A single tryptophan sits in the helical surface we are looking at, among aliphatic side chains and a scattering of charges. The surface belongs to FliS, a bacterial flagellar protein, and our binder is a nanobody.

The target: MQNTATYRTNKLNTYLANEILNSSPEKLLIKVFDYAIVSSQKHDIVKTNEAIQQLINALRFDNEEMSAISTGLLRLYQFCQDQMRKRNYDVVKEILVQLRETWINVFRQVNSNGL

The starting nanobody: QVQLVESGGGSVQAGGSLRLSCAASGNTFRIQSMGWFRQAPGKEREGVAALVRISGNTYYADSVKGRFTVSLDNAKNTVYLQMNSLKPEDTALYYCAALEVPIASLRLPRQLADYWGQGTQVTVSA

Here is the predicted structure of the unmutated complex.
Amino acid sequence: MQNTATYRTNKLNTYLANEILNSSPEKLLIKVFDYAIVSSQKHDIVKTNEAIQQLINALRFDNEEMSAISTGLLRLYQFCQDQMRKRNYDVVKEILVQLRETWINVFRQVNSNGL
Amino acid sequence: QVQLVESGGGSVQAGGSLRLSCAASGNTFRIQSMGWFRQAPGKEREGVAALVRISGNTYYADSVKGRFTVSLDNAKNTVYLQMNSLKPEDTALYYCAALEVPIASLRLPRQLADYWGQGTQVTVSA
């Protein structure tokens, strides 16, 4: 009888697992950007900053090249979180859109130049 | 600890062309995007064109689209601005800017730019 409670829990977990398991790392990243962009358009400070925190948590510092990019991104993400708290929603949206565009084109180039 | 040095400015008649260069030196691995701003007398500094290094994405102000082209030589750490079909309203002091983040900040706060050049004058006569 508690299939409804189990269903809600399993359905949410299944949805998240399917998004992770059936999505490339690139698609997952773009989905987080899309969620953050939509949330910023709605002026939702909490949801936007939680999504940006997921972007921060995904940063890699494995080598010098990654650390250089990730250090800059960390500073930019923290700037966005601060701007959301200051209700400067449009600047955050524009930054997130440009980063999304950057990553889409990076992924396209890797797919075109890699074999 | 990045230095930016512009060159290529000068005087030209309307309809002419100029190519600006901005050479970056120092810890250039920190640079993720480079771009051009300009300031005419009595006006605010405005973004002109920018390029994001890792993606190759380019961004242009509406007033220069189709006339100006930004490009990057990664081996020389030099960004170029090819300016064609120049107009008197293009007359300004042109500044090179660089960011440690992979965005082009033409309409974003100028304080996001981490490094600025000294500027090179472009004068377009009628």

Every structure and binding outcome here is computed, not measured. Numbering runs sequentially along each chain, without an antibody scheme. Substitutions are always in the binder, and each step is compared with the baseline, the best design so far.

## Step 1: V101A

We begin in CDR3, where V101 rests against the target's G72 and L76. With V101A, the binder likely ranks alongside the baseline. Alanine loses G72 but keeps L76, so the extra methyl groups seem dispensable. We keep valine for now.

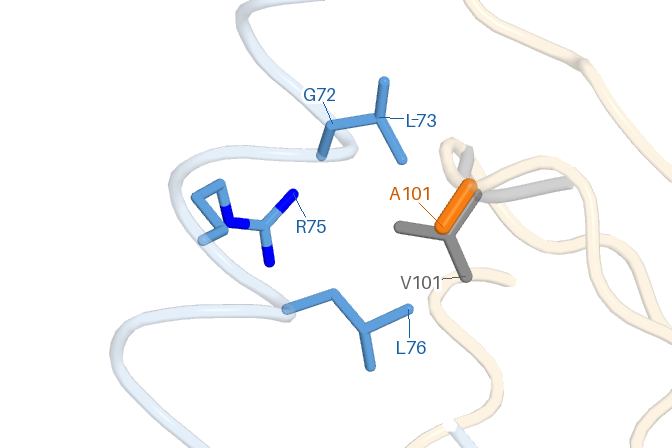
V101A near target G72, L73, R75 and L76, with the old side chain gray, the new one orange and the target's residues blue. Only one of the repeated predictions is pictured each time, with dashes for its possible hydrogen bonds; some don't hold up in repeat predictions, and the text doesn't count them.

## Step 2: V52I

In CDR2, V52 only grazes the target's T102. V52I yields a binder predicted to grip more firmly, and it becomes the baseline. Isoleucine still just grazes T102, and binder N57 stops packing against target N105, so the contacts don't explain the gain.

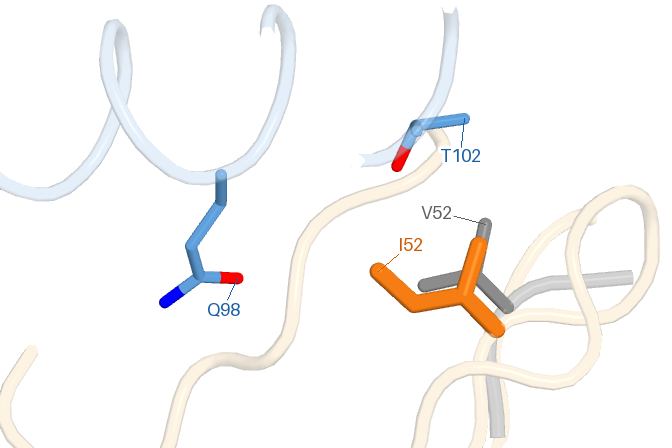
V52I beside target Q98 and T102.

## Step 3: L108F

CDR3's L108 lies against the target's V91, E94 and I95. As for L108F, the binder ends up binding worse in the model. The ring meets the same three residues, but while contacts form elsewhere, binder I103 loses target Q98 and binder P109 loses target V91. Perhaps the bulk displaces the loop. Leucine stays.

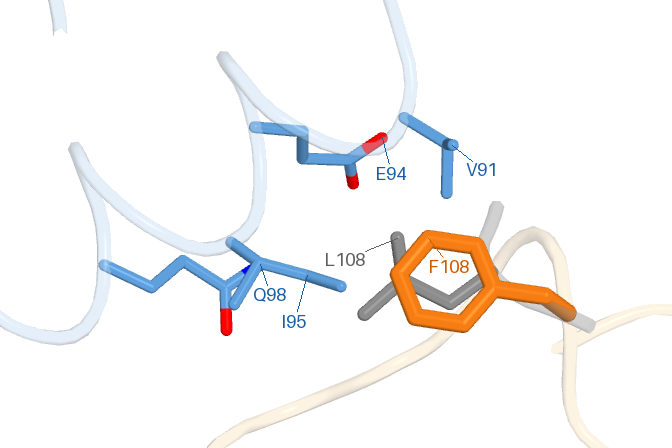
L108F among target V91, E94, I95 and Q98.

## Step 4: E100A and A104P

In CDR3, E100 brushes the target's I69 and R75, while A104 makes a backbone hydrogen bond to the target's Q98. As a result of E100A and A104P, predicted affinity falls sharply, and we keep neither. Proline touches Q98 without that bond, and binder R107 loses its salt bridge to target E94. Proline's missing amide hydrogen could be responsible, but so could the charge removed near R75.

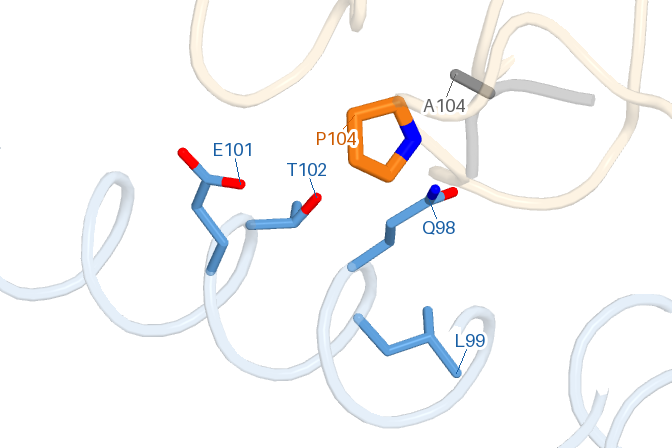
A104P with target Q98, L99, E101 and T102.

## Step 5: I54F and V101K

CDR2's I54 nestles against the target's T102, W103 and V106, and V101 now touches the target's G72, L73 and L76. Introduce I54F and V101K, and modelled binding is greatly diminished, with no reliable pose. The ring may be too large, or the lysine poorly suited to a nonpolar patch. Both are dropped.

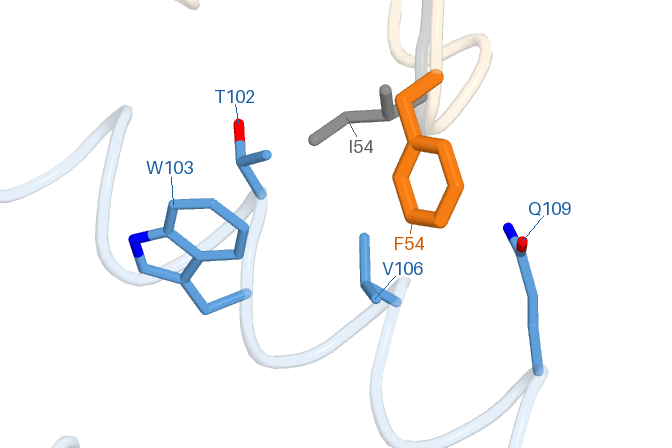
I54F, laid onto the baseline's pose, near target T102, W103, V106 and Q109.

## Step 6: I103M

CDR3's I103 sits among the target's L76, I95, Q98 and L99. With I103M, the binder likely ranks far below the baseline, and the model cannot place it with confidence. Methionine is also hydrophobic, so this pocket probably needs isoleucine's compact, branched shape. We keep isoleucine.

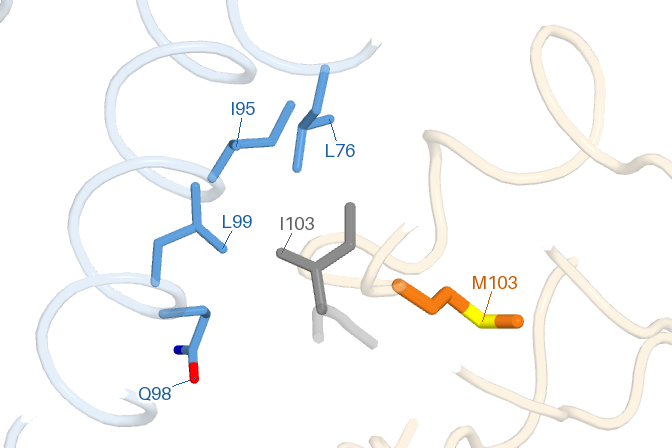
I103M among target L76, I95, Q98 and L99.

## Step 7: I52Q and A104L

I52 lightly touches the target's T102, and A104 holds its backbone bond to the target's Q98. I52Q with A104L yields a binder expected to grip less firmly. Glutamine gains a hydrogen bond to T102, but binder P102 loses its own, and leucine merely brushes Q98. The new bond seems a poor trade for two backbone bonds, and the baseline stands.

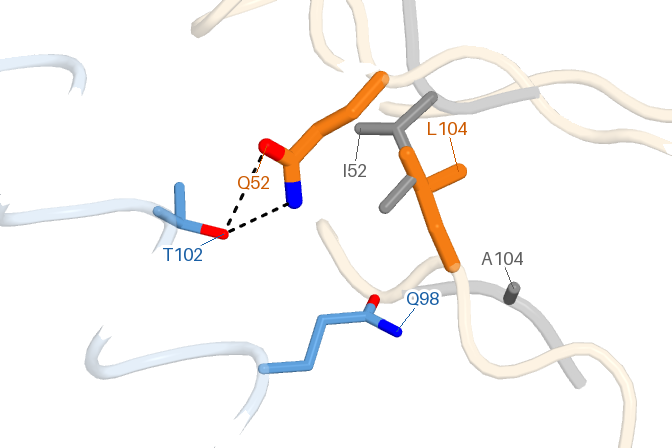
I52Q and A104L beside target Q98 and T102.

## Step 8: I52V and S105T

Again we take I52, at the edge of target T102, along with CDR3's S105, which has no steady partner. As for I52V and S105T, the binder ends up with weaker predicted binding, so neither stays. Valine grazes T102 and threonine grazes target Q98. Undoing step 2 may be explanation enough.

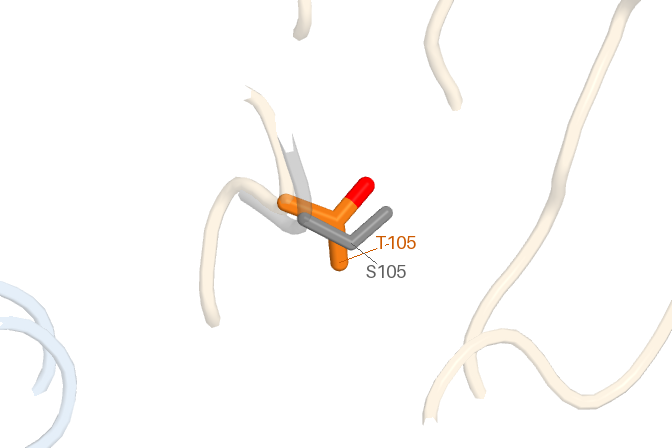
S105T, with no target residue close enough to draw.

## Step 9: S55K and Y59F

In CDR2, S55 touches the target's T102 and bonds through its backbone to the target's Q109, while Y59 leans on the target's Q98. As a result of S55K and Y59F, computed affinity drops steeply, and no convincing pose emerges. Lysine may crowd the helix, or the tyrosine hydroxyl, bonded to target E101 in the starting design, may be missed. We discard both.

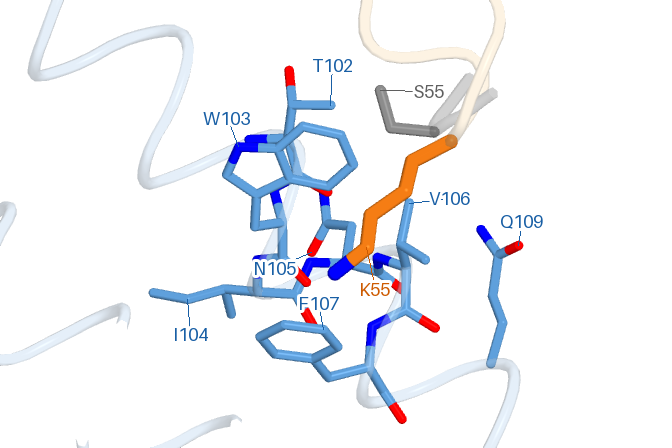
S55K, laid onto the baseline's pose, near target T102, W103, N105, V106 and Q109.

## Step 10: N57R and D114Y

CDR2's N57 hydrogen-bonds to the target's N105, and CDR3's D114 forms a salt bridge with the target's R75. Make N57R and D114Y, and predicted binding is roughly preserved. Arginine only skims target E101 and N105, tyrosine finds no steady partner, and binder R107 loses target E94. The contacts don't explain this tolerance, and the baseline is unchanged.

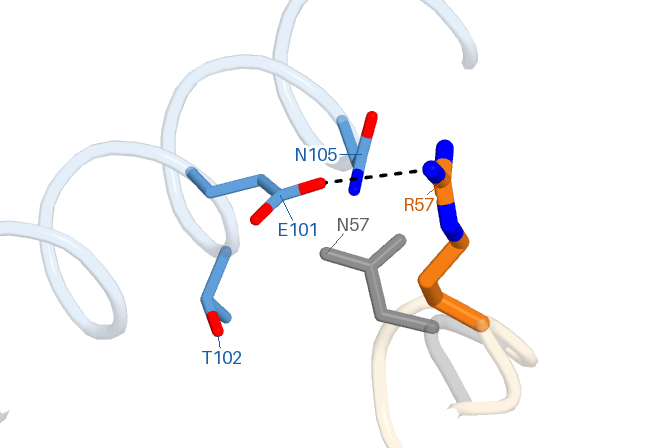
N57R near target E101, T102 and N105.

## Step 11: D114Y

Now we change only D114, the partner of target R75. With D114Y, the binder likely ranks below the baseline. Tyrosine again makes no lasting contact, and the lost charge pair probably outweighs contacts gained elsewhere. This suggests that N57R was compensating in step 10. Aspartate stays.

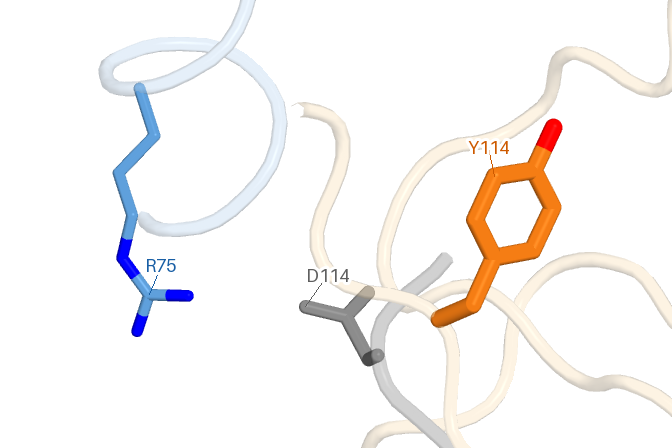
D114Y beside target R75.

## Step 12: F29L and V101A

CDR1's F29 barely reaches the target's E64 and A68, and V101 contacts the target's G72, L73 and L76. F29L with V101A yields a binder modelled to grip more firmly, and we carry both forward. Leucine settles against E64 and A68, alanine keeps only L76, and binder E100 forms a salt bridge with target R75. V101A alone was neutral, which points toward leucine, though that test used an earlier baseline.

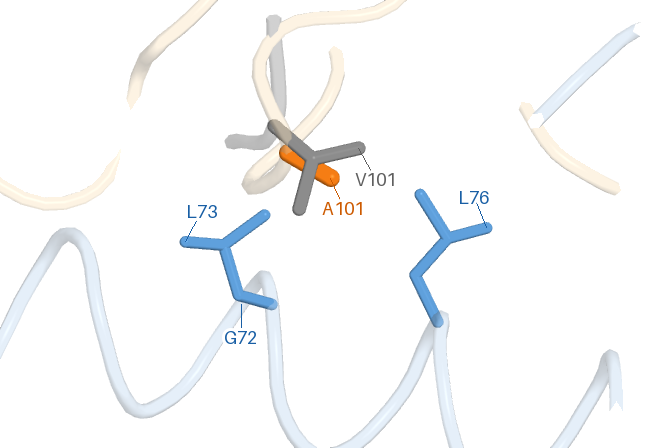
V101A near target G72, L73 and L76.

## Step 13: S55Y and A104Q

S55 and A104 make backbone bonds to the target's Q109 and Q98, respectively. As for S55Y and A104Q, the binder ends up binding far worse in the prediction, without a trustworthy pose. Where the backbone approaches so closely, a large side chain may not fit, though we can't say which is at fault. Neither is kept.

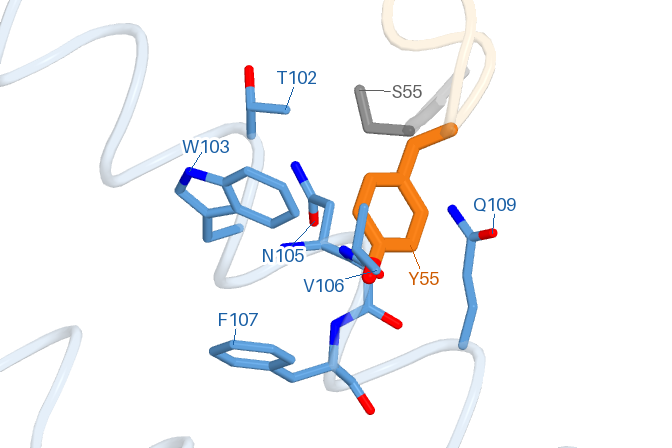
S55Y, laid onto the baseline's pose, near target T102, W103, N105, V106 and Q109.

## Step 14: A101S and A104S

A101 touches the target's L76, and A104 bonds to the target's Q98. After A101S and A104S, expected affinity holds. Both contacts survive, and S101 adds a hydrogen bond to the backbone of target G72. Serine seems small enough for both places but brings no clear advantage, so the alanines remain.

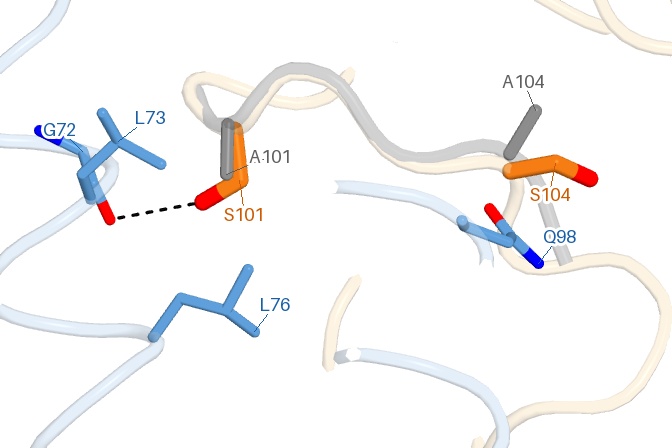
A101S and A104S with target G72, L73, L76 and Q98.

## Step 15: S105R

Binder S105 still has no steady contact with the target. Introduce S105R, and computed binding is diminished, even though arginine forms a salt bridge with target E94. Binder R107 already pairs with that glutamate, so a second positive charge may cost more than it returns. We keep serine.

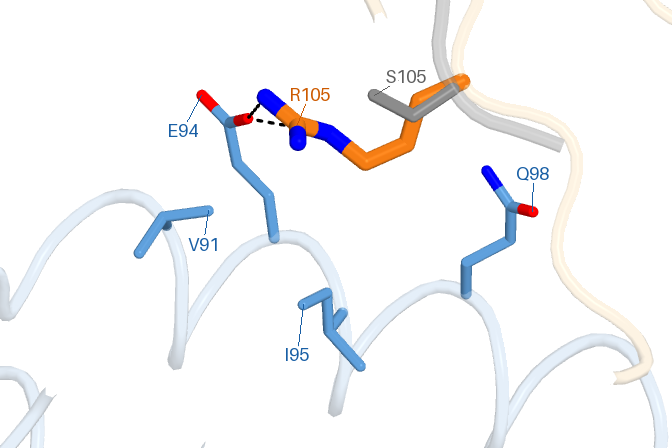
S105R near target V91, E94, I95 and Q98.

## Step 16: N57T and S105I

N57 both touches and hydrogen-bonds to the target's N105, while binder S105 remains unpartnered. With N57T and S105I, the binder likely ranks above the baseline and replaces it. Threonine keeps the hydrogen bond, isoleucine makes no steady contact, and binder Y59 now packs against target E101. The branched side chains might steady their loops, but we can't credit either alone.

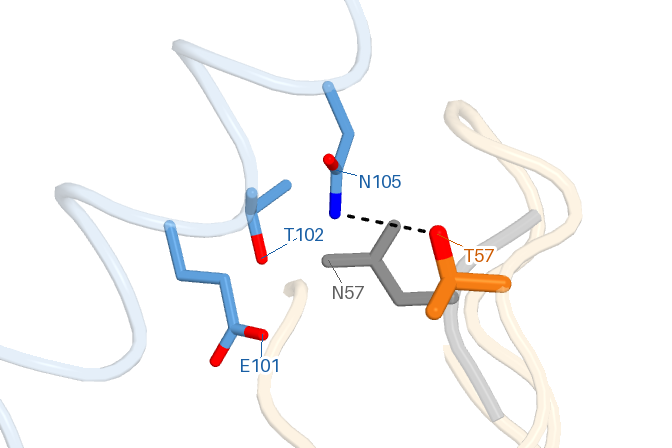
N57T beside target E101, T102 and N105.

## Step 17: L29F and A104N

L29 lies against the target's E64, E65 and A68, and A104 retains its bond to the target's Q98. L29F with A104N yields a binder predicted to grip less firmly. Phenylalanine keeps only A68, asparagine loses the backbone bond, and binder L108 slips off target E94 and I95. Either substitution could contribute, and we keep neither.

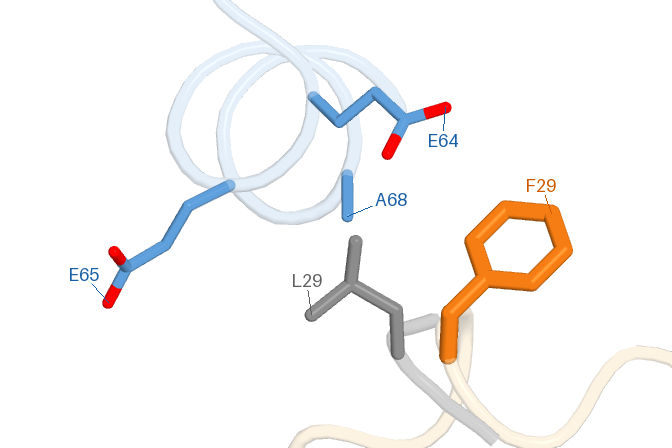
L29F near target E64, E65 and A68.

## What this target wants

The best design comes from step 16. It carries F29L, V52I, N57T, V101A and S105I, and is predicted to bind far better than the start.

Its sequence: QVQLVESGGGSVQAGGSLRLSCAASGNTLRIQSMGWFRQAPGKEREGVAALIRISGTTYYADSVKGRFTVSLDNAKNTVYLQMNSLKPEDTALYYCAALEAPIAILRLPRQLADYWGQGTQVTVSA

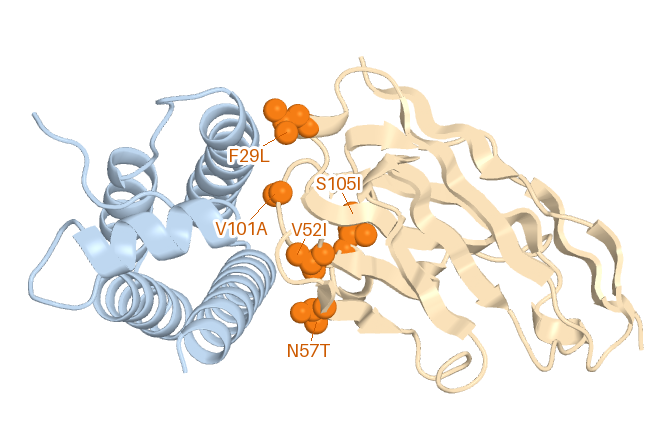
The final complex, with the target pale blue, the binder pale orange and side chains that differ from the start as orange spheres.

The predictions favor well-fitted nonpolar side chains at the center. In CDR3, that means P102 and I103 against the target's L73, L76 and L99, and leucine at 108 against the target's E94 and I95. In CDR2, I54 covers the target's tryptophan, W103, and its V106. The best design also has isoleucine at binder 52 and leucine at 29.

Around that center, the predictions favor small residues at binder 55, 101 and 104, with backbone bonds from 55 and 104 to the target's Q109 and Q98. Binder T57 and Y59 supply hydrogen bonds to the target's N105 and E101. Acidic residues suit the area around target R75, and binder R107 pairs with target E94.

Avoid methionine at binder 103, phenylalanine at 108, arginine at 105 and tyrosine alone at 114. Be wary of bulk at 54, 55, 101 and 104, although that evidence comes from paired substitutions. In these predictions, preserving the fit of the loops appears to matter more than adding another polar contact.